A phenylalanine on a loop of the target, a GP-PDE domain-containing protein from Chloroflexota, lay within a binding site that combined nonpolar surfaces with a cluster of charged side chains. The binder was a 117-residue nanobody, modelled with all three of its CDR loops touching this site. All structures and outcomes described here were computational predictions, and none was checked by experiment.

Target sequence: MMNFLDHERTLNIAHRGASSVAPANTLAAFEKAVELGADGIEFDVHLSADGAPVVIHNFTVDETTNGSGRVADMSLAQLEELDAGSYFDPAFAGERIPTLAQVLEAVGSRLLLNIELKHFSPRDNGLERAVIAQIEQYQRGRDNDNRILLSSFNPFSLRRAKKIAPYIPVGLLYALELPLPLRRAWLAPLAPHEARHPKHTMVNASYMDWAQRRGYRVNTWAVNDSDEMRRLIALGVDGIITPVPDVLHSILDM

Starting nanobody sequence: QVQLQESGGGLVEAGGSLRLSCLGSGLLDNFLAVGWFRQAPGKEREFVASIIIGWGITNYADSVKGRFTISRDNAKNTVYLQMSSLKPEDTAVYYCAGLDDDVNYVWGQGTQVTVSS

Structure prediction before any mutation:
Amino acid sequence: MMNFLDHERTLNIAHRGASSVAPANTLAAFEKAVELGADGIEFDVHLSADGAPVVIHNFTVDETTNGSGRVADMSLAQLEELDAGSYFDPAFAGERIPTLAQVLEAVGSRLLLNIELKHFSPRDNGLERAVIAQIEQYQRGRDNDNRILLSSFNPFSLRRAKKIAPYIPVGLLYALELPLPLRRAWLAPLAPHEARHPKHTMVNASYMDWAQRRGYRVNTWAVNDSDEMRRLIALGVDGIITPVPDVLHSILDM
Amino acid sequence: QVQLQESGGGLVEAGGSLRLSCLGSGLLDNFLAVGWFRQAPGKEREFVASIIIGWGITNYADSVKGRFTISRDNAKNTVYLQMSSLKPEDTAVYYCAGLDDDVNYVWGQGTQVTVSS
Repeated sequence: MMNFLDHERTLNIAHRGASSVAPANTLAAFEKAVELGADGIEFDVHLSADGAPVVIHNFTVDETTNGSGRVADMSLAQLEELDAGSYFDPAFAGERIPTLAQVLEAVGSRLLLNIELKHFSPRDNGLERAVIAQIEQYQRGRDNDNRILLSSFNPFSLRRAKKIAPYIPVGLLYALELPLPLRRAWLAPLAPHEARHPKHTMVNASYMDWAQRRGYRVNTWAVNDSDEMRRLIALGVDGIITPVPDVLHSILDM
Repeated sequence: QVQLQESGGGLVEAGGSLRLSCLGSGLLDNFLAVGWFRQAPGKEREFVASIIIGWGITNYADSVKGRFTISRDNAKNTVYLQMSSLKPEDTAVYYCAGLDDDVNYVWGQGTQVTVSS
């Protein structure tokens, strides 16, 4: 059984679910990822105004729902009223912003879960504790099997996660386009982490040699192009995060 | 996708001051960072200043350090570039840019700043 730390081949991770064919960060996109042969999903978690972990990419609801405003200023009840599917296609009318609890119950036994913690400030807003509490409730009576990984661009978020639950693996997101000090992961020493999540353009043979020598797993993002997928697989990346898990599935099945 | 709109450009005498504004069609909180670039005639676009959203950390090109200040007003959903001690070589089209969470640049249309001697 593959997990984020122990796997026989490159993991196929659906970016916000199968987001090329279903609305991102919805249960529909996650179910489609299962159907298309993904090993896991990556998705984004925020806190509502009343402290509920909810699954949506942006800090605002405007681009992927029929509502407007900050996720952090809306209660779970308000967020649950929004249509999160029609922006993508009318066939998905009635899709909702999921809670983390709903995602865990719906697909947690079938998919590896890469949960991106969406909090960019160094200040603690309670997100990590709330997410980990939901994970621990879901895993009640289960072994830690490394099927859930937490990721963030914010090394303070990862530091908090490691203090709360050191047994949950974490991944540091970064890219060369970021301003200092984030560009070269200068703050990486602040948080122990098991994985590096570089933008795919950073990954070459030298990078992989460095990561392997340090014991880091490498999960790279976001990869749409099949030739790029083949290049990254040949380099030995641990996972590819893609909105087209069916394309990656075909490549890996060959 | 959040669109970016610059304003505040114009003609100013050397030694003068000008404040550029960058307004988002949606909340700038959706960007990892927002910044300013400029392009003088016959030159490539160059970095001027940036602010990491949520962190407040600013970065400046050496050519503008001490003269320009980038700041954010959350209530107005706006990032500012306060330019002081302007020189003729600051003449350029100034672009606001947002770096989104997929690490792609979103660019404004640009605003002209002309510094007369």

Residues were numbered sequentially along each chain, not by an antibody scheme. Each design made one substitution in the running best, initially the starting nanobody, and was compared with it.

## Design 1: W55->F

The CDR2 substitution W55->F was predicted to strengthen binding and was carried forward. Tryptophan had hydrogen-bonded to the backbone of target F120 and rested against P122, N154, P155, F156, L182 and L187. Phenylalanine gave up that bond and settled against target F120, S121, P122 and F156, while binder I52 also reached F120. The smaller ring may have fitted this largely nonpolar patch more comfortably.

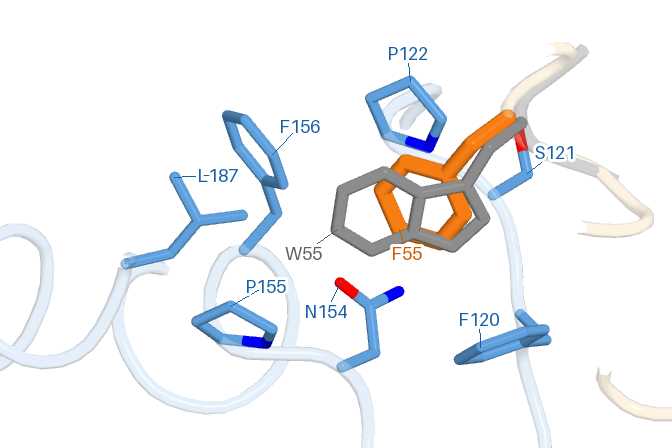
W55->F is shown with the old side chain in gray, the new one in orange, and target residues including F120, P122 and F156 in blue. The close-ups each come from a single predicted structure, whose polar contacts are dashed; only those that persist from model to model count as bonds in the text.

## Design 2: L32->P

Predicted affinity decreased with L32->P in CDR1. Leucine had spanned target F120, F153 and L178, whereas proline reached only F120. Among other shifts, binder L27 left target T60 and R70. The shorter reach probably left nonpolar surface uncovered.

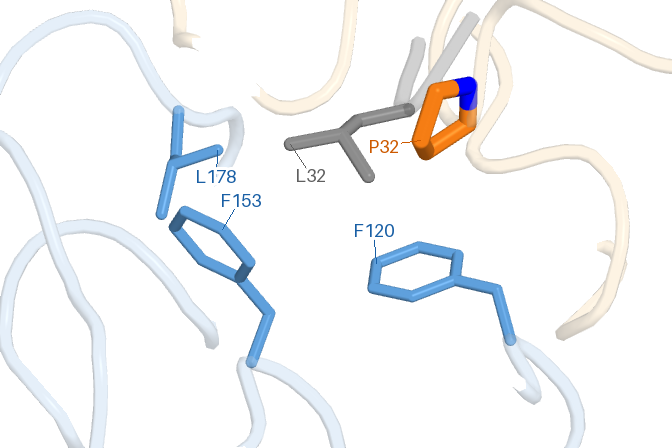
L32->P is shown beside target F120, F153 and L178.

## Design 3: G54->M

In CDR2, G54->M was predicted to be deleterious. Glycine had only grazed target F120, S121 and P122, and methionine added packing against F120 and N154. However, CDR1 contacts rearranged, with binder L27 losing target T60 and R70. Making room for a side chain may have displaced the binder.

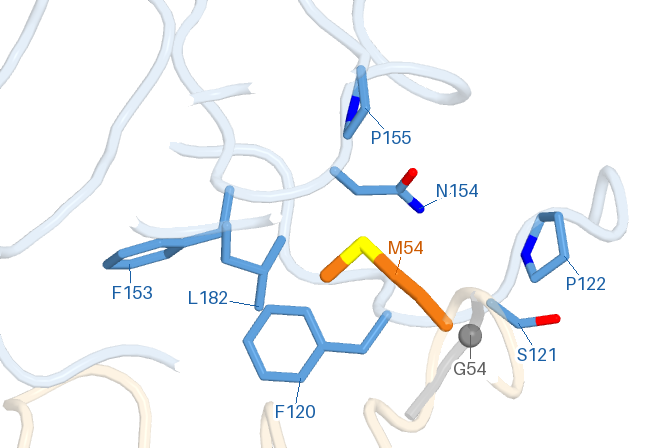
G54->M is shown near target F120 and N154, with the old binder laid onto the new pose.

## Design 4: D102->G

Predicted binding was weaker after D102->G in CDR3. Aspartate had formed a salt bridge with target R16, while glycine made only marginal contact with K199 and W221. Binder Y105 also lost its packing against target E177. Removal of the charge pair was the likeliest cause.

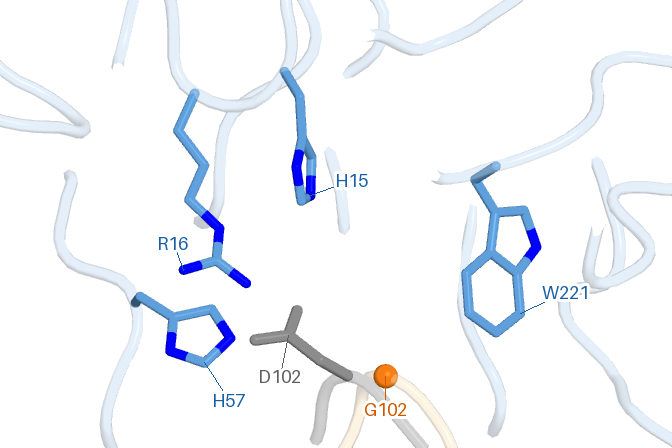
D102->G is shown with target H15, R16, H57 and W221.

## Design 5: N104->G

The design with N104->G in CDR3 underperformed in silico. Asparagine had merely brushed target K199, and glycine held no stable contact, so local interactions explained little. Farther away, binder Q1 and V2 lost their backbone hydrogen bonds to target E63. A more flexible loop might have contributed.

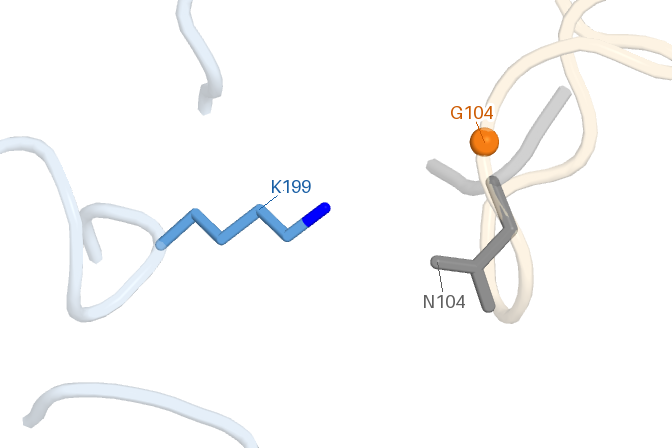
N104->G is shown next to target K199.

## Design 6: G54->T

G54->T in CDR2 was predicted to weaken binding greatly. Like methionine, threonine replaced glycine's glancing contacts with packing against target F120 and N154, and binder L27 again left target T60 and R70. Both results suggested that this position needed glycine's small size or backbone freedom, with branching near the backbone perhaps especially awkward.

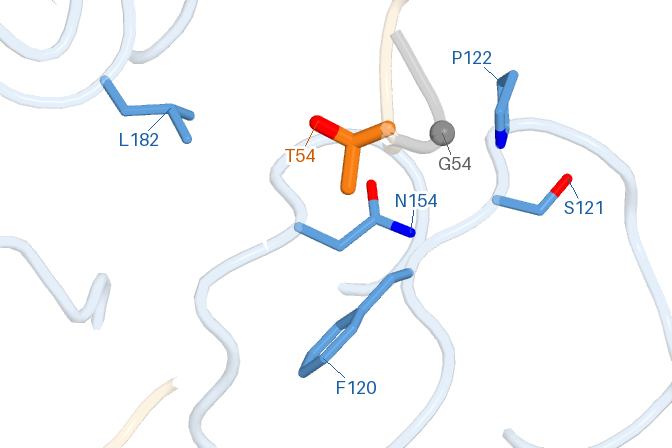
G54->T is shown near target F120 and N154, with the old binder superimposed on the new pose.

## Design 7: L32->A

Predicted affinity decreased sharply with L32->A in CDR1. The variant could not be placed reliably on the target, so its contacts were unknown. A lone methyl group was presumably too short to bridge target F120, F153 and L178 as leucine had.

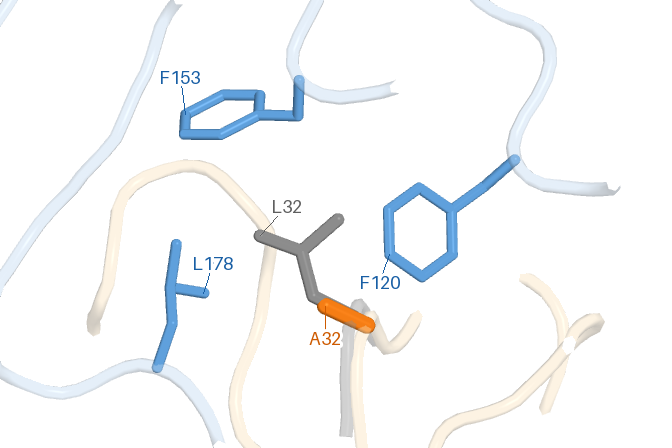
L32->A is shown with target F120, F153 and L178.

## Design 8: D101->E

The CDR3 substitution D101->E was predicted to be neutral, and aspartate was retained. Glutamate preserved the salt bridge with target K118 and the packing against H57, added contact with F59, and avoided aspartate's close approach to the like-charged E116. Binder N30 lost contact with target N58. The shared negative charge seemed to matter more than side-chain length.

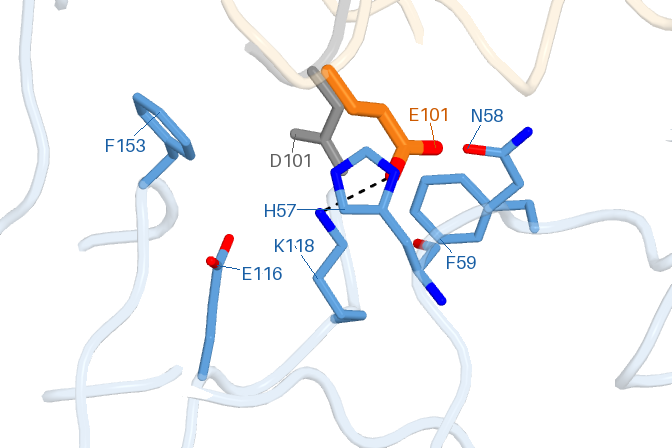
D101->E is shown among target residues including H57, F59, E116 and K118.

## Design 9: N30->D

N30->D in CDR1 was predicted to be beneficial, and it joined W55->F in the running best. Asparagine had touched target N58 and hydrogen-bonded to T60 and the F59 backbone. Aspartate instead lay against F59 and formed a salt bridge with target R70, which binder D29 relinquished. Position 30 may have been the better place from which to pair with this arginine.

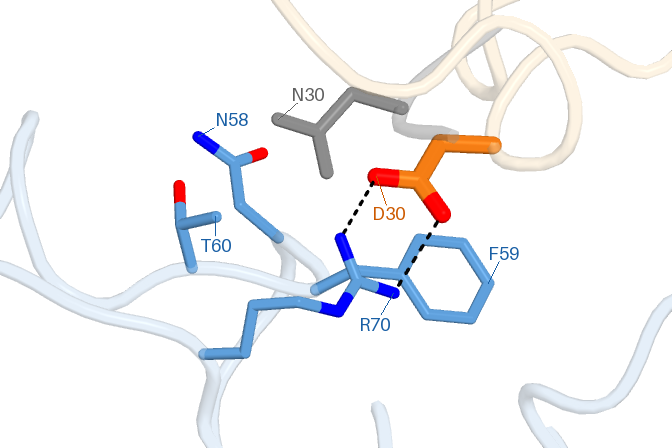
N30->D is shown with target N58, F59, T60 and R70.

## Design 10: F31->I

Predicted binding was weaker with F31->I in CDR1. Phenylalanine had scarcely touched target F120, and isoleucine made no lasting contact. Its neighbors were affected, however: binder D30 lost its salt bridge with target R70, and binder L32 lost target F153. The ring may therefore have supported the shape of the loop.

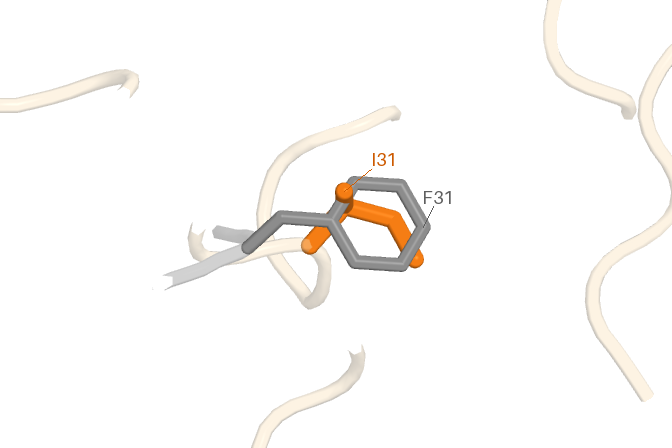
F31->I is shown with no target residue close enough to be drawn.

## Design 11: Y105->F

In CDR3, Y105->F was predicted to be strongly deleterious. Tyrosine had hydrogen-bonded to the backbone of target E177 in the running best, whereas phenylalanine, lacking the hydroxyl, only leaned against that residue. The salt bridge with target R70 also passed from binder D30 back to D29. The hydroxyl plausibly helped to fix the binder's orientation.

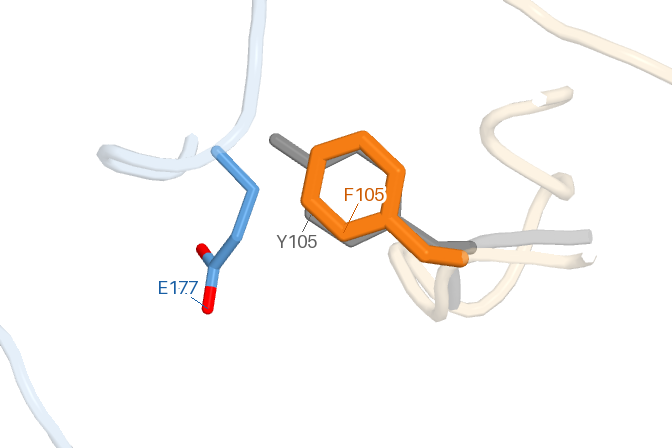
Y105->F is shown beside target E177.

## Design 12: F55->N

The design carrying F55->N in CDR2 underperformed by a wide margin in silico. Phenylalanine had contacted target P122, F156 and L187 in the running best, and no dependable binding geometry emerged for asparagine. A small polar amide was probably a poor partner for these nonpolar residues.

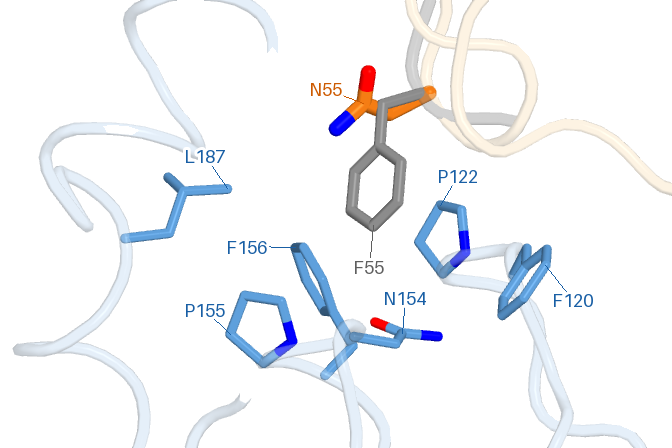
F55->N is shown near target P122, F156 and L187, with the variant laid onto the earlier design's pose.

## Design 13: L32->V

A large decrease in predicted affinity followed L32->V in CDR1. Valine kept leucine's contact with target F120 but missed F153 and L178, and binder D30 lost its salt bridge with target R70. Together with proline and alanine, it suggested that nonpolar character was insufficient here without leucine's length.

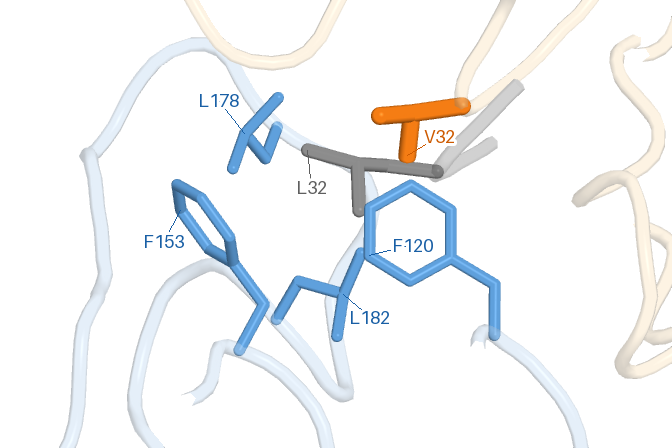
L32->V is shown with target F120, F153, L178 and L182.

## Design 14: Y105->L

Y105->L in CDR3 was predicted to weaken binding severely. The modelled complex was too uncertain for contacts to be assigned. Like phenylalanine, leucine had no side-chain group able to hydrogen-bond to the backbone of target E177, which could account for both outcomes.

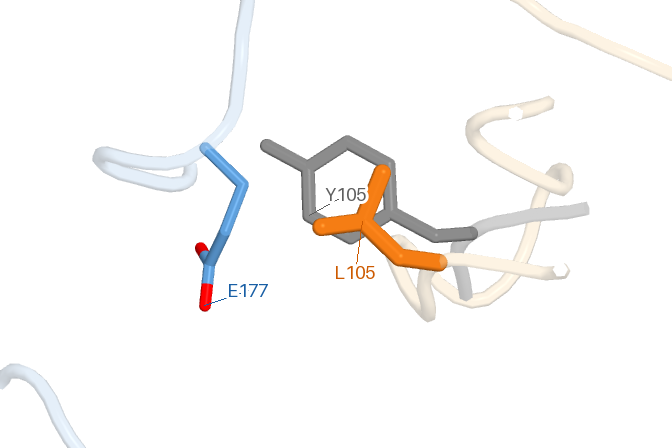
Y105->L is shown next to target E177.

## Design 15: V103->M

Predicted affinity increased greatly with V103->M in CDR3, and this design became the running best. Methionine kept valine's contacts with target F153, A175, E177 and W221 and extended its packing to L178 and K199. Binder N59 also gained a hydrogen bond to the backbone of target L180. The longer, flexible side chain appeared to fill this pocket more completely.

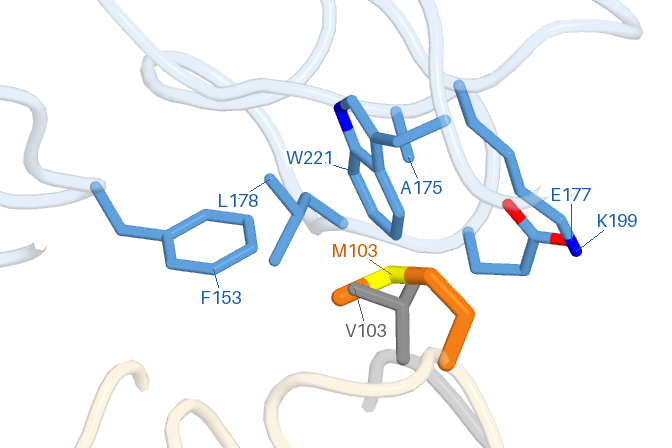
V103->M is shown among target F153, A175, E177, L178, K199 and W221.

## Design 16: F55->H

Predicted binding was much weaker after F55->H in CDR2. Histidine hydrogen-bonded to target N154 and still touched F156 and L187, but lacked the contacts with S121, P122, P155 and L182 that phenylalanine made in the running best. The bond from binder N59 to target L180 also disappeared. As with asparagine, a polar side chain seemed ill suited to the patch.

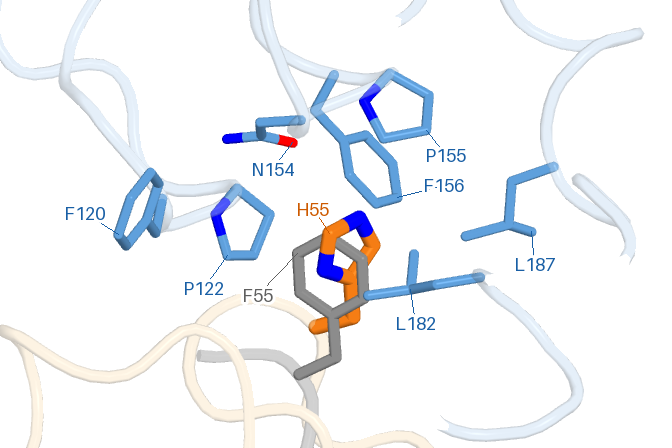
F55->H is shown with target residues including P122, N154, F156 and L187.

## Design 17: M103->L

The CDR3 substitution M103->L was predicted to be highly deleterious. Leucine stayed against target A175, E177, K199 and W221 but lost F153 and L178, and binder N59 no longer bonded to target L180. Since valine and leucine both trailed methionine, the pocket may have required a long, unbranched chain.

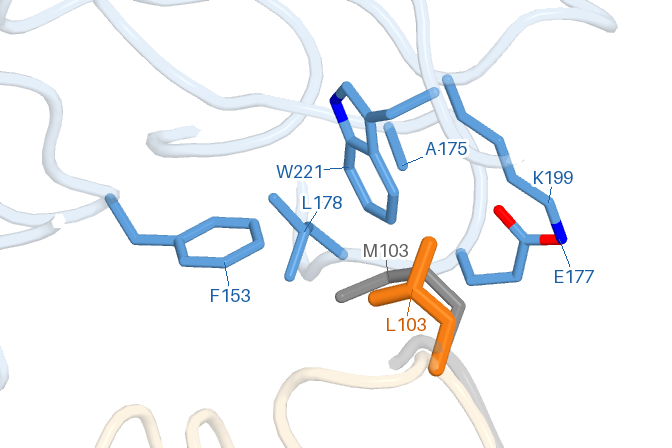
M103->L is shown among target F153, A175, E177, L178, K199 and W221.

## Final design and target preferences

Design 15, combining N30->D, W55->F and V103->M, was the best overall. It far outperformed the starting nanobody in silico, and its interface was modelled with confidence.

Final nanobody sequence: QVQLQESGGGLVEAGGSLRLSCLGSGLLDDFLAVGWFRQAPGKEREFVASIIIGFGITNYADSVKGRFTISRDNAKNTVYLQMSSLKPEDTAVYYCAGLDDDMNYVWGQGTQVTVSS

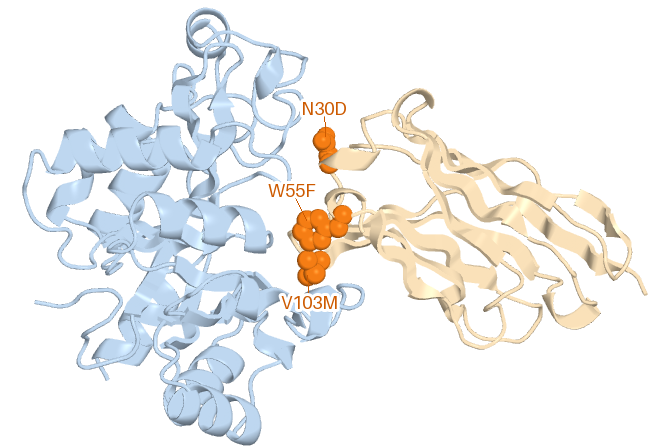
The whole final complex is shown with the target in pale blue, the binder in pale orange, and the side chains changed by N30->D, W55->F and V103->M as orange spheres.

The predictions favored closely fitted nonpolar side chains at three binder positions: leucine at 32 across target F120, F153 and L178, phenylalanine at 55 against target P122, F156 and L187, and methionine at 103 among target F153, L178 and W221. Around these, they favored acidic residues at binder positions 30, 101 and 102, paired respectively with target R70, K118 and R16, with either aspartate or glutamate tolerated at 101. Tyrosine was preferred at binder position 105, apparently for its hydrogen bond to the target E177 backbone.

In the binder, the predictions disfavored shorter side chains at 32, polar ones at 55, branched ones at 103 and loss of the hydroxyl at 105. They also favored keeping F31, G54 and N104, which made little direct contact yet could not be replaced by any residue tried without a decrease in predicted affinity.